The target is a PA14 domain-containing protein from Peronospora, possibly just one domain of it. The site combines strands with neighbouring loops, and the binder is a 77-residue minibinder.

Target: MDPIQFLENVKNFTVEKSFSTWLKKEGYANLRAFLDDESRYQVPQGVDFKNGWTTNCSSAQPIPKNGVFRVSGYLHDGMCTVYIDNKLVSSADNCHDAFPNGAHCIDYSSCNGTCVLSWYWLAERFLKRKYSWQVYKARVHLTTGGKPVDKPTCTPIGASPQ

Starting binder: EEVYRLMQIIMLDDSGVLRFAARGSDGSVRRVRAYSPDVDFLYDLDPDDVEVRLRPDYAIIRTADGRVYELPIISVQ

Folding the sequences together gives this model.
Amino acid sequence: MDPIQFLENVKNFTVEKSFSTWLKKEGYANLRAFLDDESRYQVPQGVDFKNGWTTNCSSAQPIPKNGVFRVSGYLHDGMCTVYIDNKLVSSADNCHDAFPNGAHCIDYSSCNGTCVLSWYWLAERFLKRKYSWQVYKARVHLTTGGKPVDKPTCTPIGASPQ
Amino acid sequence: EEVYRLMQIIMLDDSGVLRFAARGSDGSVRRVRAYSPDVDFLYDLDPDDVEVRLRPDYAIIRTADGRVYELPIISVQ
């Protein structure tokens, strides 16, 4: 599985105990702010900086009734976040540990009519005696079908309280 | 027939629609939406150990242990 790689201009953070500490020292409020900062990245051929491997013009799709969003596994240590529009609905400092099946329980109830799910993962790699990182993004357009969305029966991990 | 490397898979579980990207040997990327055979398909799939072939109407995913999945294509970009 290849990342959307944006390896340049970001220092190895092996001196920091966690990436979240490094983010704050660099002046980023959160992982999304860092990963959406175009000044830090070179985008590989065939990759959309904003959407990763997903397309910007995808038609909206129905919200899953079971509330589960899956990715193809977290093979490396690293922080991940999931948003519905601007609401943090899932996160962990290490998604390798927190989501061993790549499955996120998501509370979609903030979605009103249409919304966008945004997924961010920063995979930490140890290569050539240095830590480096690889960036993964996805963006999915969703529709409620004109009806309110119930809360999930599963329990989200790392959602904002609101 | 060109064999693609699987880049990433995402799915909303009960939608029945799987999204993935596949990269050819020339560096070209295809972004595919397809119907999944079932939700459990993803649990057994290692993206690093599969081959992807794209036909006009379906995607073929072949695992290293010889399993073959034919996924009807919704769209390819």

Initially, the binder's first strand pairs backbone to backbone with target Val68, Arg70 and Ser72, while nearby binder side chains meet target Trp53. All structures and binding effects here are computed, not measured. Each step edits the template, meaning the best design so far.

## Step 1

R31N + R33F + F41E + Y43F likely binds tighter, by prediction, and becomes the template. Binder Asn31 keeps arginine's hydrogen bond to the target's Trp53 backbone and adds contact with Thr54. Phe33 reaches target Gln61, where arginine had no steady partner. Phe43 gives up tyrosine's hydrogen bond to target Arg70 but lies across Arg70, Val71 and Ser72, while binder Asp40 gains a salt bridge to Arg70. Glu41 makes no lasting contact. Broader packing may explain the gain, though no edit is isolated.

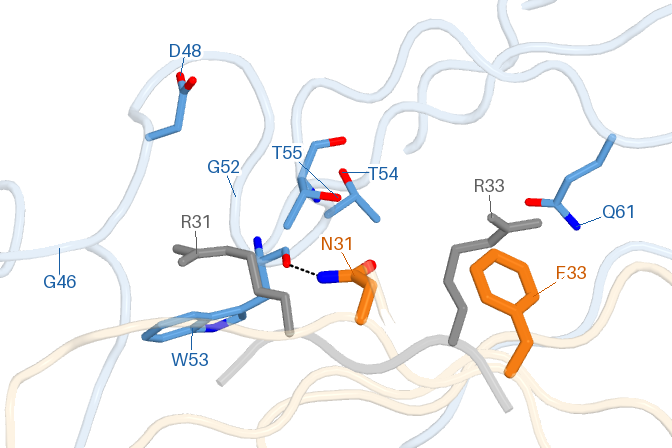
R31N and R33F near target Trp53, Thr54, Thr55 and Gln61, with old side chains gray, new ones orange and target residues blue. In every panel, a dashed line is a polar contact in that particular model; a bond that most other predictions lack is treated as absent in the text.

## Step 2

Let's talk about I10F + D14H + R23E + D40W: it hurts predicted binding badly. No reliable pose emerges. Asp40's salt bridge to target Arg70 becomes impossible, and phenylalanine may be too bulky where Ile10 met target Phe69. The template's Asp14 touched target Asn66, and its Arg23 engaged target Gln45 and Trp53, so there are several suspects.

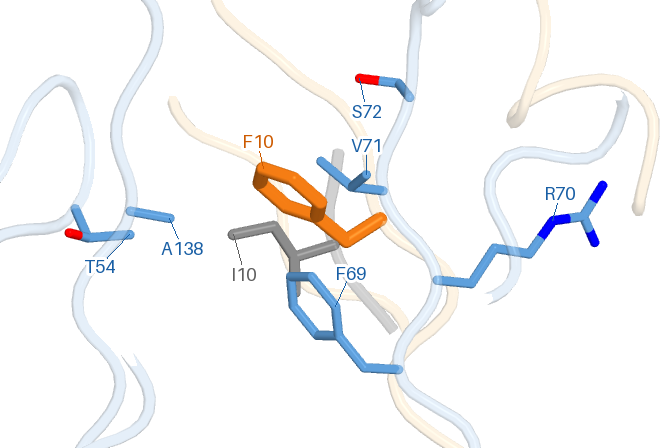
I10F, overlaid on the earlier pose, near target Phe69 and Val71.

## Step 3

Honestly, R5V + R23W looks like a big predicted setback. The model cannot place it confidently. Binder Arg5 only grazed target Met1, whereas Arg23 hydrogen-bonded to the target's Gln45 backbone and leaned on Trp53. A rigid indole may fit poorly there.

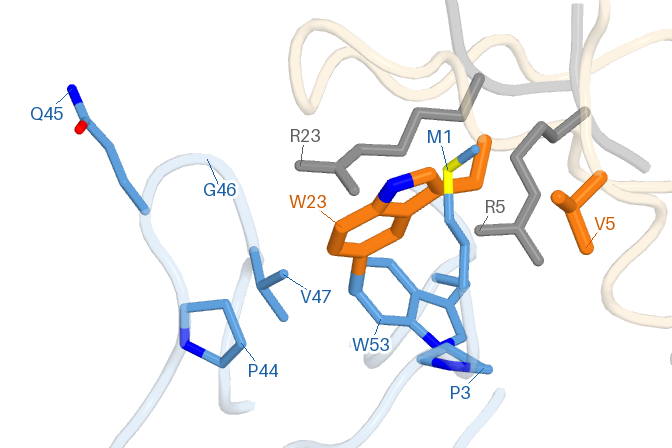
R23W and R5V near target Met1, Gln45 and Trp53.

## Step 4

For R19Y + D40Q, computed affinity falls. Binder Tyr19 keeps contact with target Thr54 and reaches Val140, but loses arginine's hydrogen bond to Gln61. Neutral Gln40 drops the salt bridge to target Arg70. These polar losses plausibly outweigh the extra packing and a new hydrogen bond from binder Asp14 to target Asn66.

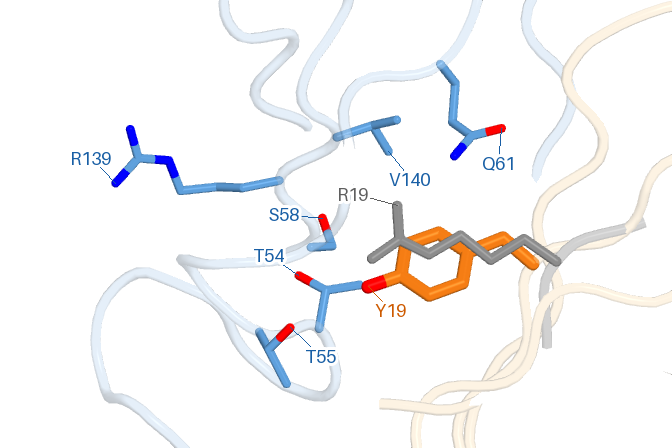
R19Y near target Thr54, Gln61 and Val140.

## Step 5

With Q8D + V29A, the binder is predicted to grip far worse. Binder Gln8 and Val29 both rested against target Trp53. Shortening both, and adding a charge, probably leaves that ring poorly covered, although there is no dependable pose to inspect.

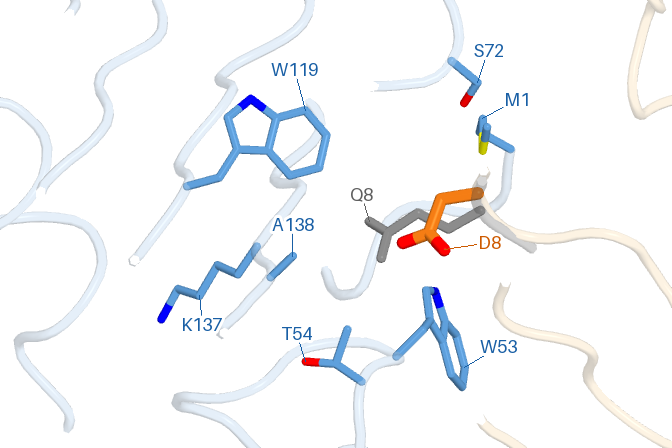
Q8D near target Trp53 and Trp119.

## Step 6

Versus the template, Q8R + N31P binds much worse in the model. Its placement is uncertain. Arginine puts length and charge where binder Gln8 met target Trp53. Proline removes Asn31's amide, beside target residues 53 to 55, and may distort the binder's third strand.

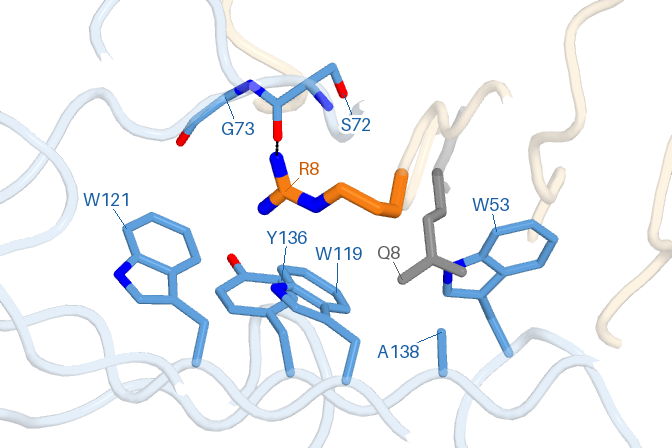
Q8R near target Trp53, Trp119 and Trp121.

## Step 7

R5W + L12K + R19H + R23Y is expected to bind far more loosely. No convincing complex forms. Lysine brings charge to where binder Leu12 sat among the target's nonpolar Pro64, Phe69 and Val140, a likely cost. The binder also replaces arginines that hydrogen-bonded to target Gln61 and Gln45, plus the peripheral Arg5.

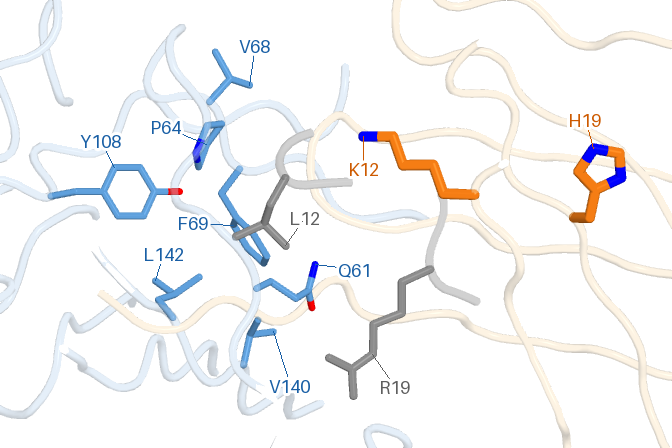
L12K and R19H, overlaid on the earlier pose, near target Gln61, Pro64 and Phe69.

## Step 8

Now for Q8A + D14E, which sharply weakens predicted binding. Binder Ala8 touches target Met1 instead of Trp53, while the longer Glu14 keeps aspartate's contact with target Asn66 and adds a hydrogen bond. Leaving Trp53 may be costly, but these contacts hardly explain so large a drop.

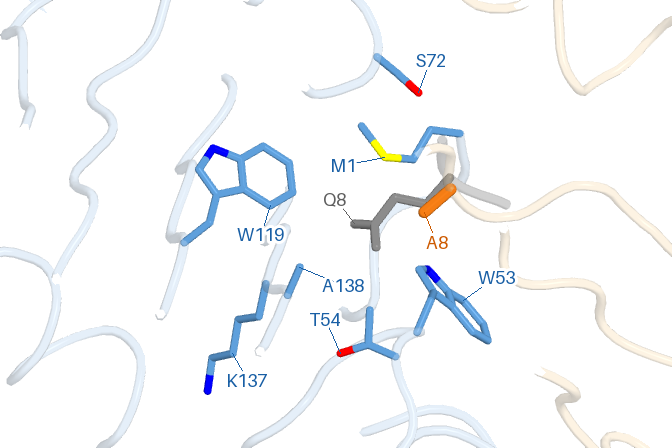
Q8A near target Met1 and Trp53.

## Step 9

Frankly, M7R + N31H looks like a step backward in the prediction. Binder Arg7 retains methionine's contact with target Trp53 and adds a salt bridge to Asp2. His31 hydrogen-bonds to the target's Thr55 backbone instead of Trp53's, and binder Gln77 leaves target Cys57. The ring may suit this loop less well than asparagine does.

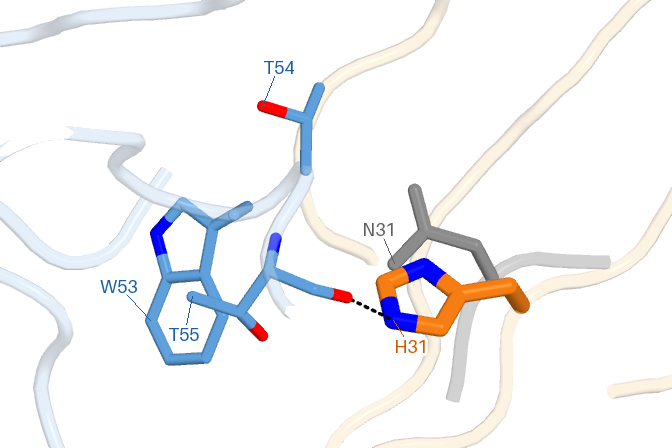
N31H near target Trp53, Thr54 and Thr55.

## Step 10

For Q8N + D14Y, modelled affinity drops steeply. No trustworthy pose remains. Asparagine keeps binder Gln8's amide but may fall short of target Trp53, while tyrosine puts a large ring where Asp14 met target Asn66.

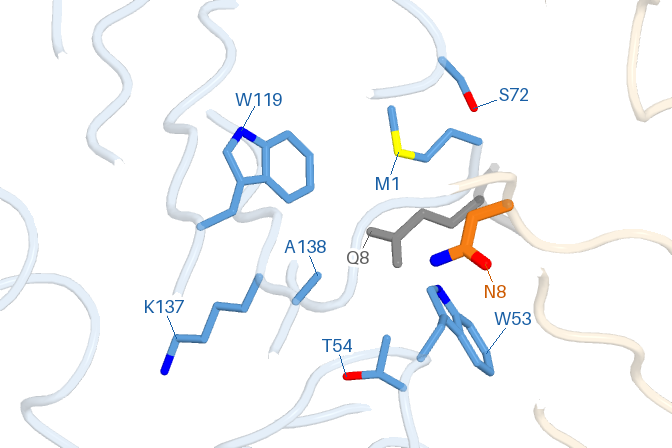
Q8N near target Trp53 and Trp119.

## Step 11

With Q8Y + F43V, the predicted grip is much poorer. The binder finds no settled position. Tyrosine may crowd Gln8's spot beside target Trp53, and valine is probably too small to span target residues 70 to 72 as Phe43 did.

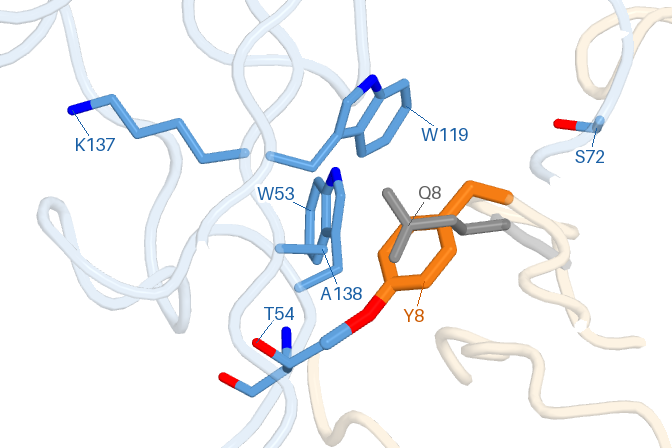
Q8Y near target Trp53 and Trp119.

## Step 12

Against the template, M7R + D13G is computed to bind far better, and both edits carry forward. Binder Arg7 lies against target Trp53, as methionine did. Asp13 only brushed target Pro64, whereas Gly13 restores the starting design's backbone hydrogen bond to target Val68. Glycine's flexibility may let the strand pairing extend. Since M7R also appeared in a losing pair, D13G is the likelier driver, though it is never tested alone.

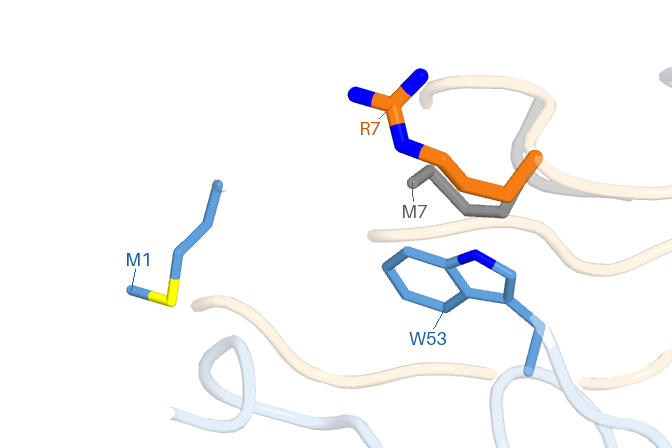
M7R near target Met1 and Trp53.

## Step 13

R23Q + I74L comes out likely tighter in the model and becomes the template. Binder Gln23 stays against target Trp53 without arginine's hydrogen bond to Gln45, so that bond appears dispensable. Position 74 has no steady target contact before or after. Binder Ile10 gains target Val71 while Gln8 loses target Trp119, which leaves the improvement without an obvious explanation.

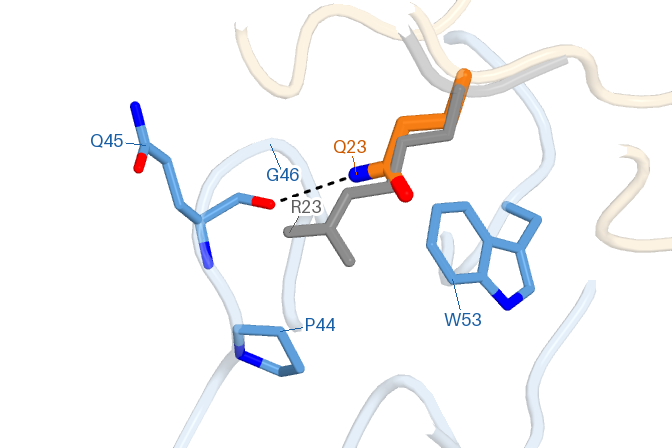
R23Q near target Gln45 and Trp53.

## Step 14

Consider Q8G + I10A: it severely hurts predicted binding. There is no credible pose. The edits strip away binder side chains that met target Trp53, Phe69 and Val71, and glycine may also loosen the pairing strand.

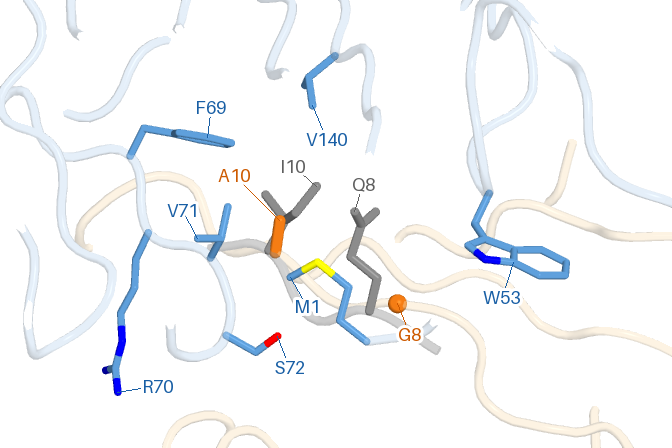
Q8G and I10A near target Trp53, Phe69 and Val71.

## Step 15

L12V + R19V honestly looks like a major predicted loss. The docking is unresolved. Binder Leu12 touched target Gln61 and Pro64, while Arg19 hydrogen-bonded to target Gln61 and the Thr55 backbone. Valine has less reach than either, and its side chain cannot hydrogen-bond.

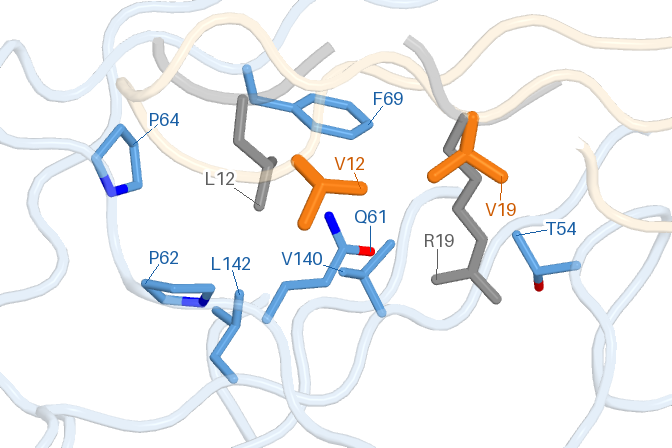
L12V and R19V, overlaid on the earlier pose, near target Thr54, Gln61 and Pro64.

## Step 16

For R19Q + Q77K, predicted affinity stays about level, so the template stands. Binder Gln19 keeps the hydrogen bond to target Gln61 while losing Thr54 and Thr55. Lys77 touches target Cys57 as glutamine did, and other contacts reshuffle. This suggests hydrogen bonding matters more than charge at binder position 19.

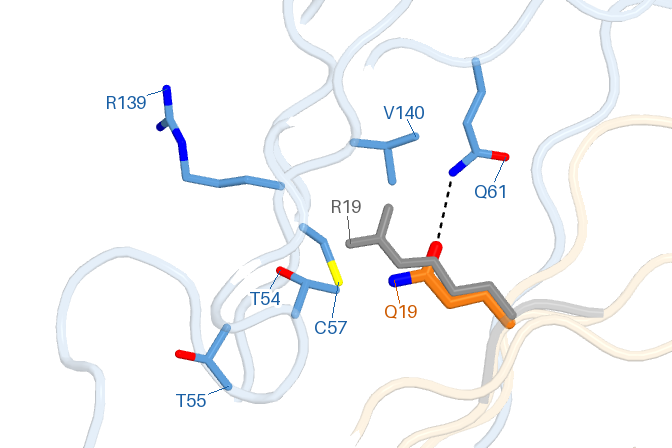
R19Q near target Thr54, Thr55 and Gln61.

## Step 17

With L12V + A21S, the modelled grip is worse. Binder Val12 keeps target Pro64 but no longer reaches Gln61, and binder Arg19 loses its hydrogen bond to that same glutamine. Ser21 retains alanine's contact with target Trp53 and adds a hydrogen bond to its backbone, apparently too little compensation.

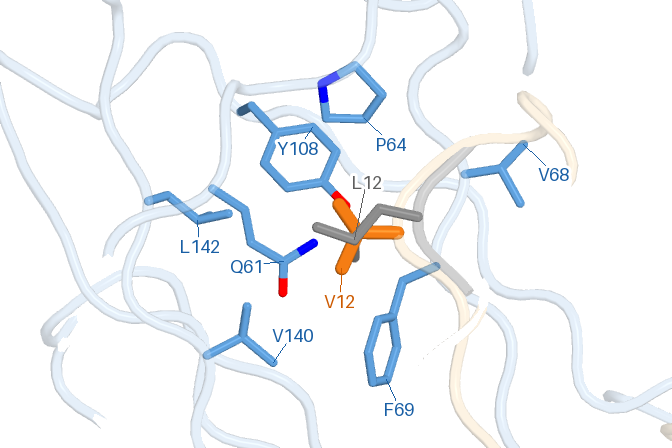
L12V near target Gln61, Pro64 and Phe69.

## What this target wants

The best design comes from step 13 and is predicted to bind far better than the start. It carries M7R + D13G + R23Q + R31N + R33F + F41E + Y43F + I74L.

Final binder: EEVYRLRQIIMLGDSGVLRFAAQGSDGSVRNVFAYSPDVDELFDLDPDDVEVRLRPDYAIIRTADGRVYELPILSVQ

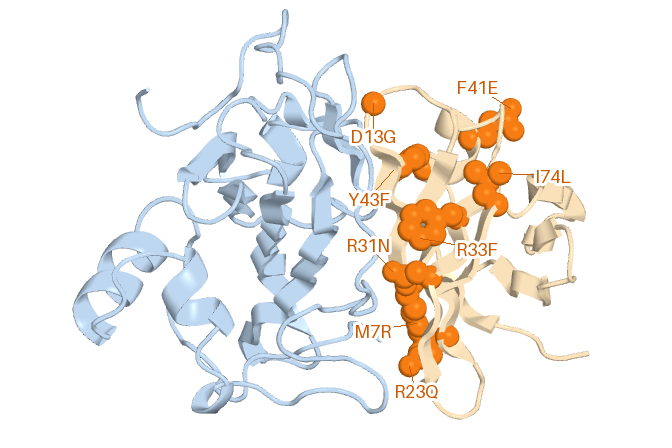
The whole final complex, with the target pale blue, the binder pale orange and changed side chains as orange spheres.

The predictions favor backbone pairing from binder Ile9, Met11 and Gly13 to target Ser72, Arg70 and Val68. Alongside it, they favor aliphatic Ile10 against target Phe69 and Val71, and Leu12 reaching target Gln61 and Pro64. Binder Phe43 supplies a ring across target residues 70 to 72, with acidic Asp40 opposite Arg70.

Target Trp53 is surrounded by binder Arg7, Gln8, Ala21, Gln23 and Val29. Gln8 looks especially worth keeping: every variant replacing it fares far worse, though always with another edit present. Further along, the models favor the small amide of binder Asn31 against the target's loop backbone, plus Phe33 and a long hydrogen-bonding residue at binder position 19, arginine or glutamine, facing target Gln61.

Edits come in groups, so individual preferences remain inferences. The predictions argue against shrinking or charging binder Leu12, resizing Ile10, removing Asp40's charge, or putting aromatic rings at binder positions 19 and 23. An added hydrogen bond or salt bridge does not reliably make up for disturbing these contacts.